Substitutions in a minibinder designed against a DUF4286 family protein

The target is a DUF4286 family protein from Gammaproteobacteria.

Target sequence: MVVMSNPVEGREAEYNDWYQNVHLAEVVALPGFRSAQRFRLARSLTERETWPYAAIYEIETEDIDAVLQQLRDAAGSGGLTMSESLATSRAYATIYEEHGSAVTK

Starting binder sequence: QNVELKMQMYKDENGELKLKLETNSKNPDILKDFKEMREIFEEEKKKKKDGSEEGAKKIKDKLLDRFILMSL

A model of the two together, with the target as the first chain:
């Protein structure tokens, strides 16, 4: 799952602390999630919309709809600790499946 | 401190489908997202007049998918 998001202006330090030390662990604790890593924008190679931060979550499942339902239940029940420092207006989240084997050097 | 975000969809005493969105946040972006979700709810309610449990679940899931974007 690829997530791209923005901190609230002036609250970037709070956003990064919450995301790294609270949020990742809570999402990864949901059934089907295996790991997550955060990335900061280094360079843009496009004139299209970019985000200053990305998080990539590894999902291992035989039923992606069940994983999506776990996300729905957690979000809707208040099961995720949220922060005032997350800007929600331009969030991006997409789930991809593997399509072929990984290629290494 | 911690922001709480909750969504509840229920039927009122007249059997009409209602949406409750709750937060302890004063963040304008969250309040705007809630306004947009209420608009989606009213629009989807007009399209699915049959009042079925399947129709209500589809509306709930659509709103929860939007709510996930606020939570990630």

All structures and effects described here come from computational prediction, evaluated at the binding interface, and none is measured.

The first step, L64F, replaces a leucine in the binder's second helix that packs against target Arg72. The substitution is predicted to be neutral, and the starting design remains the parent, the best design so far and the one on which each step is made. Phe64 also rests on Arg72, so either nonpolar side chain appears able to cover the arginine's aliphatic stem. Added contacts from binder Lys6 to target Ser77 and Gly78, and from binder Leu69 to target Tyr92, bring no net gain.

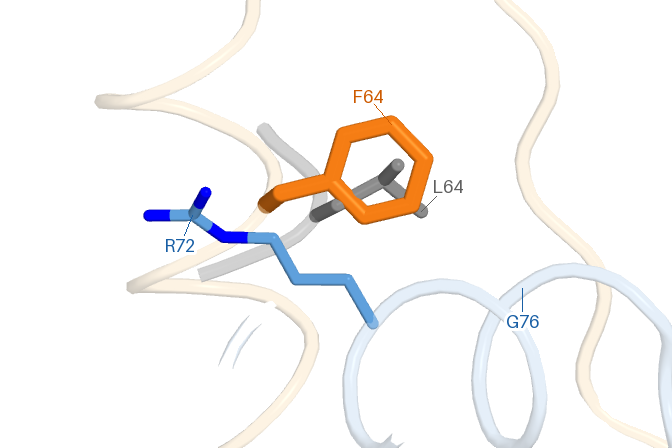
L64F beside target Arg72 and Gly76, with the old side chain in gray, the new one in orange and target residues in blue. Each close-up shows one of several predicted models, with close polar atoms joined by dashes; the discussion ignores those that don't recur across predictions.

In the same helix, binder Asp61 packs against target Arg72 and forms a salt bridge with it. D61W is predicted to weaken binding and is not kept. Trp61 only grazes the arginine, so the loss probably reflects giving up a charge pair without getting useful packing in return.

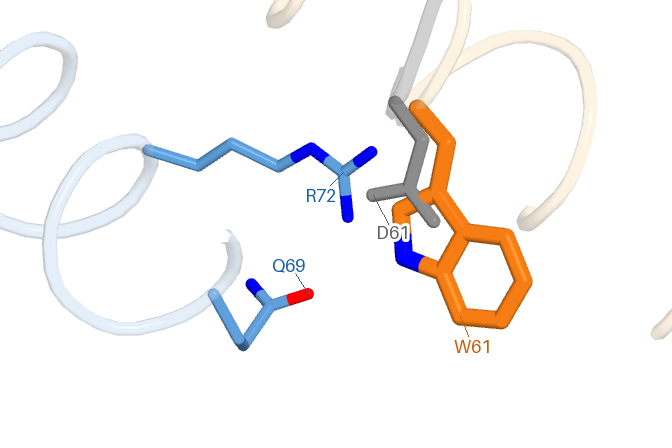
D61W with target Gln69 and Arg72.

N2Y changes a residue in the binder's N-terminal loop, where Asn2 touches target Thr81. The variant is predicted to bind better and becomes the parent. Tyr2 keeps the Thr81 contact and also reaches target Trp18, while binder Lys6 settles against target Ser77 and Gly78. Because the same Lys6 contacts appeared with L64F without benefit, the likelier source of the gain is the tyrosine ring covering hydrophobic surface that the short amide does not reach.

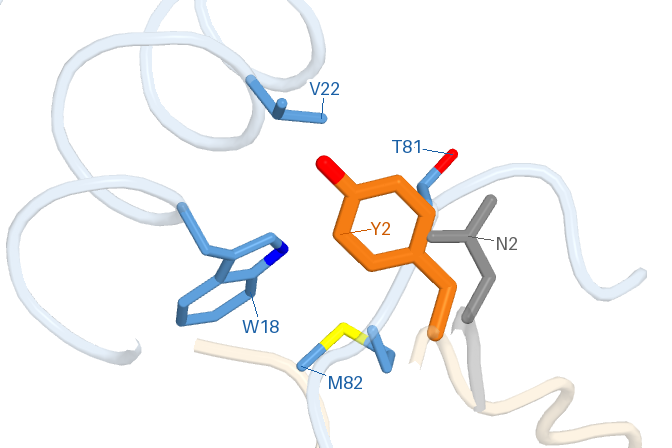
N2Y with target Trp18, Val22, Thr81 and Met82.

Binder Phe67, in the second helix, lies against target Ala75 and Gly76. Replacing it with leucine, F67L, is computed to be favorable, and the substitution is carried forward alongside N2Y. Leu67 packs on Ala75 but no longer on Gly76, so added contact does not account for the result. One possibility is that leucine fits against these small helical residues more easily than a rigid ring does.

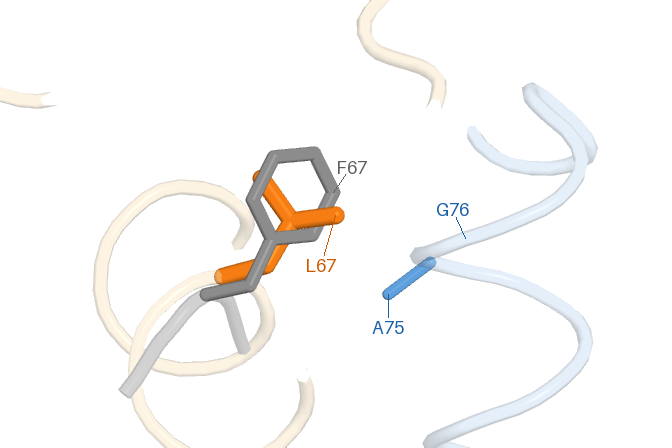
F67L with target Ala75 and Gly76.

The next step, L72I, alters the binder's C-terminal residue. Leu72 packs on target Met1 and Val3, and its backbone hydrogen-bonds to target Tyr19. Predicted binding is essentially unchanged, and the parent stays. Ile72 retains these interactions, touches target Val27 and Leu71, and adds a backbone hydrogen bond to target His23. Elsewhere, binder Ile30 meets target Met82 and binder Lys57 hydrogen-bonds to target Gln69. The site seems to accept either aliphatic isomer, and the longer contact list offers no advantage.

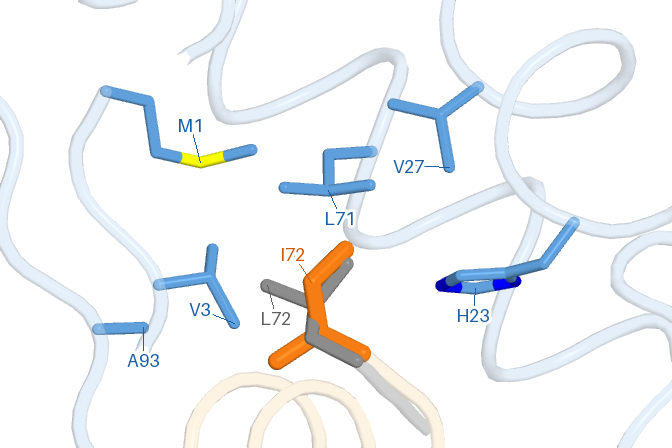
L72I with target Met1, Val3, His23, Val27, Leu71 and Ala93.

In the binder's first helix, Asp33 hydrogen-bonds to target Thr88. D33I is predicted to be deleterious and is dropped. Ile33 makes only marginal contact with the threonine, although binder Lys57 gains a hydrogen bond to target Gln69. The cost could come from the missing Thr88 bond or from placing a bulky nonpolar group at a polar site, and this step alone cannot separate the two.

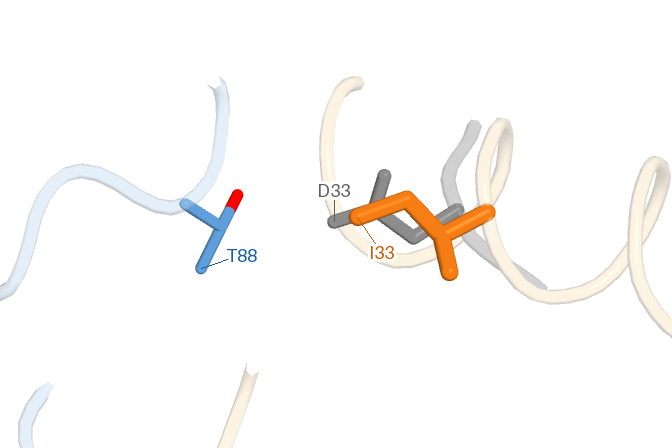
D33I with target Thr88.

L72N returns to the binder's terminal leucine, which rests on target Met1 and Val3 and bonds to target Tyr19 through its backbone. This variant is predicted to bind much worse, and Leu72 stays. Asn72 hydrogen-bonds to target His23 and, through its backbone, to target Ser5 and Tyr19, but the packing on Met1 and Val3 is gone. The binder Ile30 and Lys57 contacts seen with L72I recur. Since isoleucine is tolerated, the position probably needs hydrophobic packing, for which extra hydrogen bonds are a poor replacement.

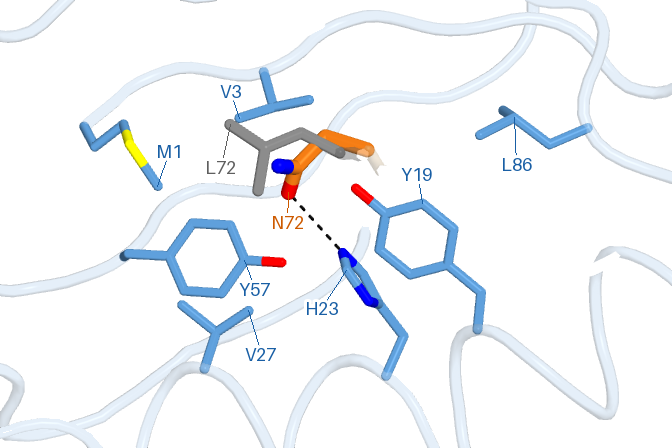
L72N with target Met1, Val3, Tyr19, His23, Val27, Tyr57 and Leu86.

Binder Ile68 packs from the second helix onto target Leu71 and Arg72. I68Y is computed to be strongly unfavorable and is not adopted. The prediction gives no reliable placement of the variant on the target, so its contacts cannot be interpreted. A plausible explanation is that tyrosine is too large for the space isoleucine occupies between the binder and target helices.

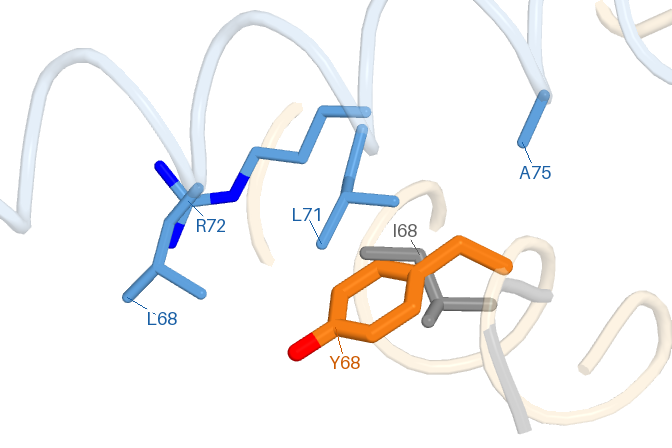
I68Y with target Leu68, Leu71, Arg72 and Ala75.

L64Q puts a polar amide in place of the binder leucine that lies on target Arg72. It is predicted to weaken binding, leaving the parent unchanged. Gln64 still packs on the arginine, so the contacts alone do not show what is lost. Given that phenylalanine was tolerated, a nonpolar surface may simply be the better partner for the arginine's stem.

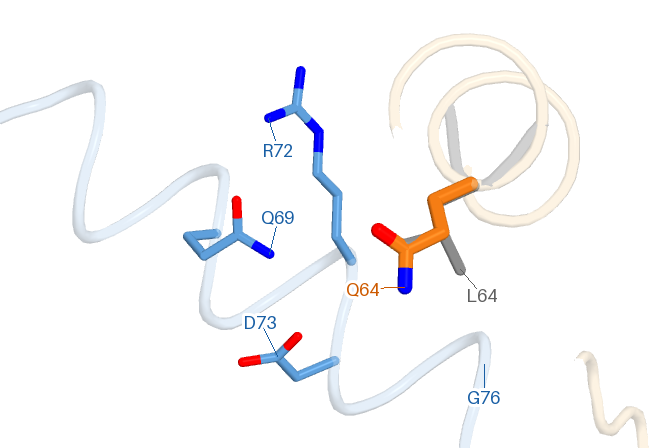
L64Q with target Gln69, Arg72, Asp73 and Gly76.

In the binder's N-terminal loop, Val3 forms a backbone-to-backbone hydrogen bond with target Met82 and packs on target Met82 and Glu84. V3Y is predicted to be beneficial and joins N2Y and F67L in the new parent. Tyr3 preserves those interactions and also packs on target Ser83, while binder Gln1 comes to rest on target Glu84. The broad ring probably covers this target loop more fully than valine does, without disturbing the backbone pairing.

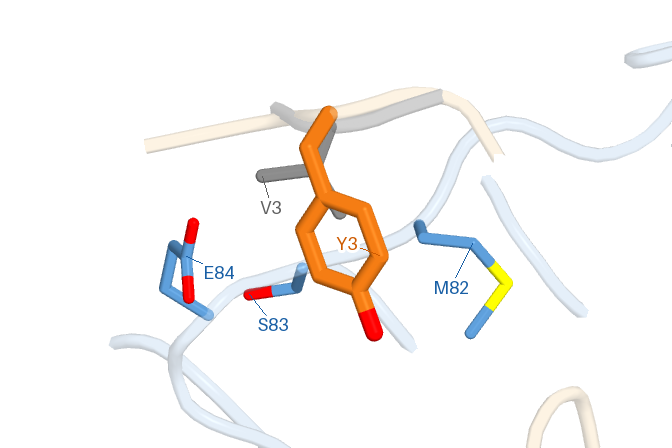
V3Y with target Met82, Ser83 and Glu84.

D33S shortens the binder aspartate that hydrogen-bonds to target Thr88 and removes its charge. The effect is predicted to be neutral, and Asp33 is retained. Ser33 has no consistent contact with the target. Elsewhere, the backbone of binder Leu72 gains a hydrogen bond to target His23, and binder Gln1 loses its packing on target Glu84. The Thr88 bond thus looks dispensable, which suggests that the earlier cost of isoleucine came from its bulk or hydrophobicity.

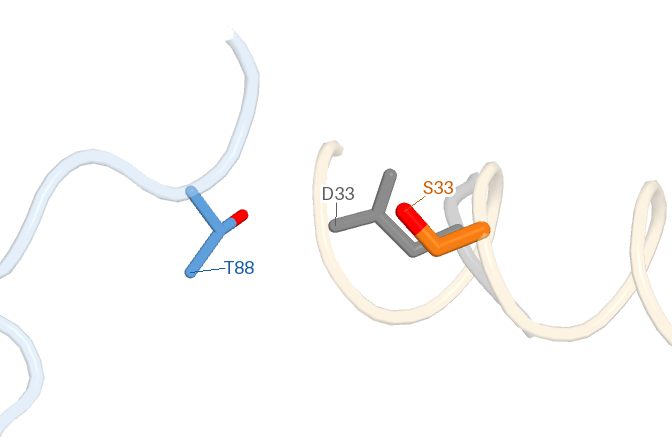
D33S with target Thr88.

In the current parent, binder Tyr2 packs on target Trp18, Val22, Thr81 and Ser83. Y2N restores the starting residue and is predicted to bind worse, so the tyrosine remains. Asn2 touches only Thr81. This agrees with the earlier N2Y step and indicates that the ring at position 2 still contributes when a second tyrosine sits next to it.

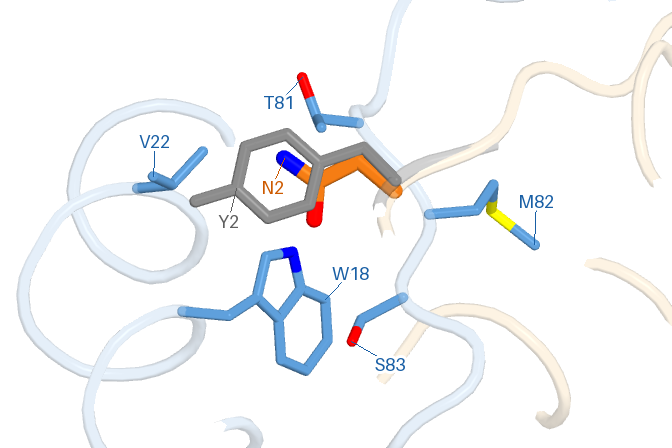
Y2N with target Trp18, Val22, Thr81, Met82 and Ser83.

Ser25, in a binder loop, hydrogen-bonds to target Glu84. S25Q is computed to be unfavorable and is set aside. Gln25 keeps a hydrogen bond to the glutamate and packs against it as well, so the contacts do not explain the decline. A longer, more flexible side chain may pay more to hold the same bond in place.

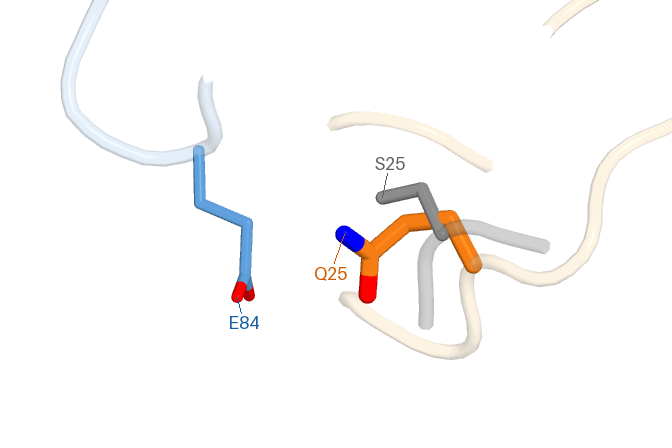
S25Q with target Glu84.

I68F places phenylalanine where binder Ile68 meets target Leu71 and Arg72. It is predicted to weaken binding substantially, and the isoleucine is kept. Phe68 touches the same target residues, but contacts shift elsewhere. Binder Tyr2 leaves target Ser83, binder Lys6 leaves target Gly78, and binder Lys57 moves away from the like charge of target Arg72. Binder Asn27 and Leu72 gain packing on target Glu84 and Leu71, respectively. With both aromatic residues faring badly at position 68, the ring itself is the likely problem, perhaps because it forces the binder to sit differently.

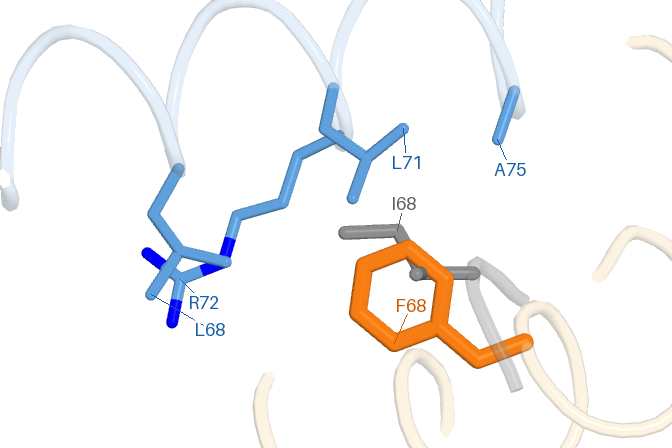
I68F with target Leu68, Leu71, Arg72 and Ala75.

On the binder's first strand, Leu5 packs on target Met82 and forms a backbone-to-backbone hydrogen bond with target Gly78. L5F is predicted to leave binding about the same and is not carried forward. Phe5 keeps the Met82 packing but lacks the Gly78 bond, and binder Asn27 gains contact with target Glu84. Either hydrophobic residue appears adequate against the methionine, and the other changes may be minor or may offset each other.

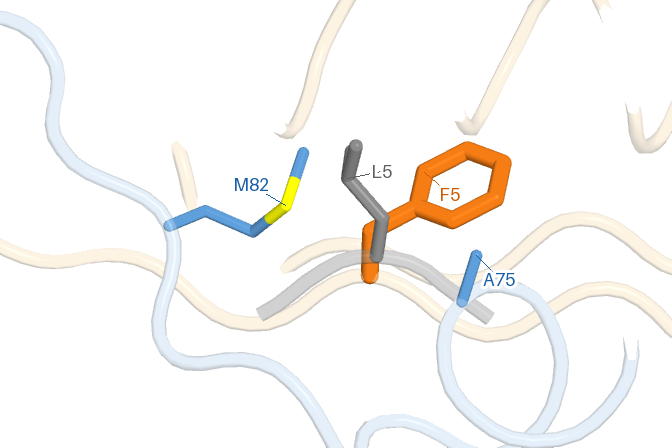
L5F with target Ala75 and Met82.

L64V shortens the binder leucine that packs on target Arg72. The substitution is predicted to be strongly deleterious, and the parent is retained. Val64 still touches the arginine, so the size of the loss is not evident from the contacts. Valine has less reach and, being branched at the beta carbon, suits a helix less well. Taken with the phenylalanine and glutamine variants, this suggests that position 64 needs both nonpolar character and sufficient length.

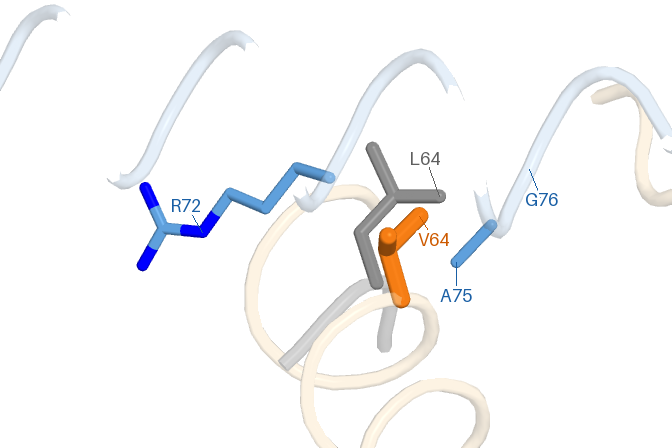
L64V with target Arg72, Ala75 and Gly76.

Binder Met7, on the first strand, engages the target through a backbone-to-backbone hydrogen bond with Gly76. M7L is computed to be neutral, and methionine stays. Leu7 makes the same bond, as expected for a main-chain interaction when one hydrophobic side chain replaces another of similar size.

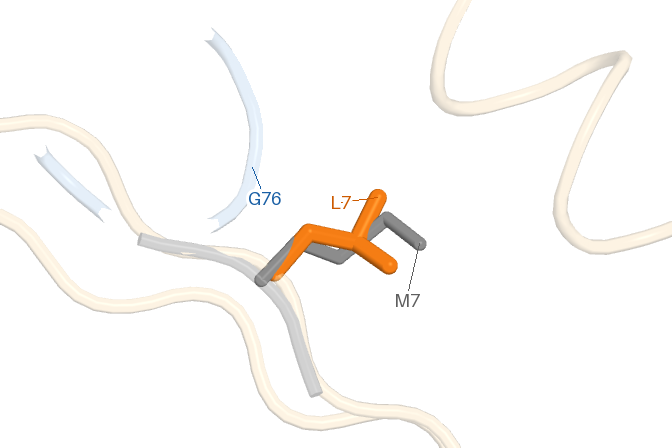
M7L with target Gly76.

L67P introduces proline into the binder's second helix, where Leu67 packs on target Ala75. The variant is predicted to bind far worse and is discarded. No dependable bound arrangement emerges for it. Proline lacks the amide hydrogen needed for helical hydrogen bonding and restricts the backbone, so it probably distorts the segment that presents binder Leu64, Ile68 and Leu72 to the target.

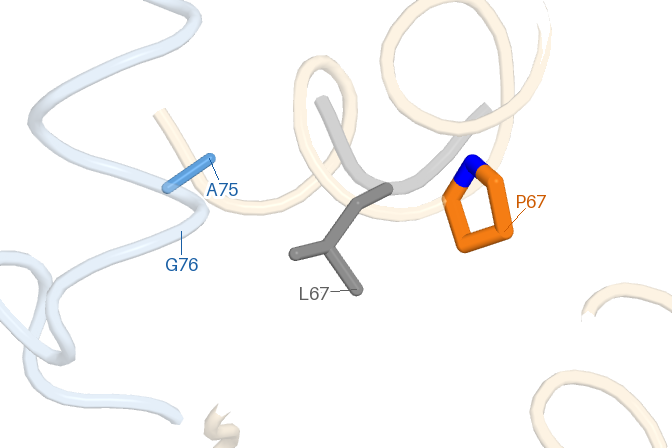
L67P, with the variant laid onto the parent's pose, beside target Ala75 and Gly76.

L67M exchanges the same binder leucine, again starting from its contact with target Ala75, for methionine. This is predicted to weaken binding, and Leu67 is kept. Met67 also packs on Ala75, and binder Tyr2 gains contact with target Met82. However, binder Leu5 loses its backbone bond to target Gly78, and binder Lys6 no longer packs on target Ser77 and Gly78. The longer side chain may unsettle the binder's first strand. Together with the phenylalanine result, this points to a preference for a compact aliphatic residue.

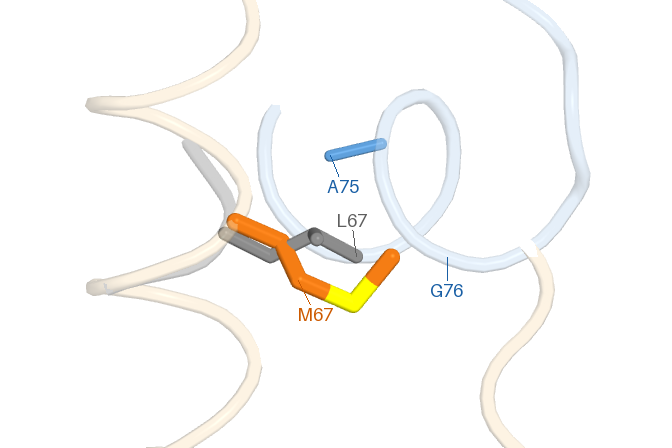
L67M with target Ala75 and Gly76.

The best design overall carries N2Y, V3Y and F67L. It is predicted to bind far better than the starting design, and its interface is modelled with confidence.

Final binder sequence: QYYELKMQMYKDENGELKLKLETNSKNPDILKDFKEMREIFEEEKKKKKDGSEEGAKKIKDKLLDRLILMSL

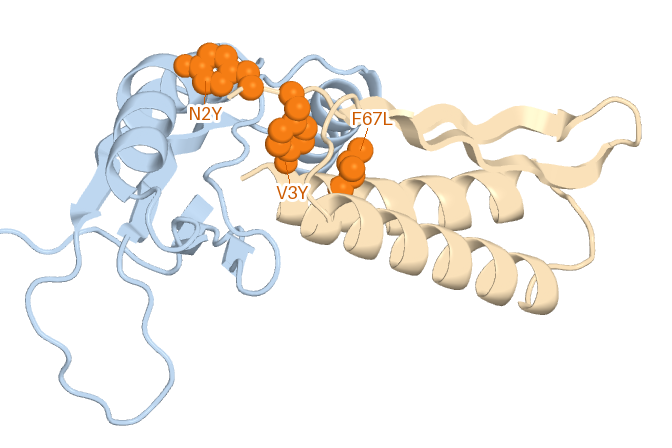
The final complex, with the target in pale blue, the binder in pale orange and the side chains that differ from the start as orange spheres.

The predictions favor a binder that lays aromatic side chains along the target loop from Thr81 to Glu84. Tyrosine at binder position 2 reaches from this loop to target Trp18 and Val22, and tyrosine at position 3 covers target Met82, Ser83 and Glu84. Backbone hydrogen bonds from binder positions 3, 5 and 7 to target Met82, Gly78 and Gly76 align this segment. Leucine or phenylalanine serves at position 5, and methionine or leucine at position 7.

Against the target helix bearing Leu71, Arg72 and Ala75, the predictions favor closely fitted nonpolar residues: leucine or phenylalanine at binder position 64, leucine at 67 and isoleucine at 68. Target Arg72 also pairs with binder Asp61 and Asp65, of which only Asp61 was varied. Binder position 72 does well with leucine or isoleucine on target Met1 and Val3. Small polar residues suit the remaining sites tested, with serine at position 25 near target Glu84 and aspartate or serine at 33 near target Thr88.

The changes that the predictions disfavor most are aromatic rings at binder position 68, proline at 67, valine at 64 and asparagine at 72. Smaller but clear predicted penalties attend tryptophan at 61, glutamine at 25 or 64, isoleucine at 33, methionine or phenylalanine at 67, and the starting residues at 2 and 3. Throughout, a side chain whose size and polarity match its site is a better guide to predicted binding than the number of contacts it makes.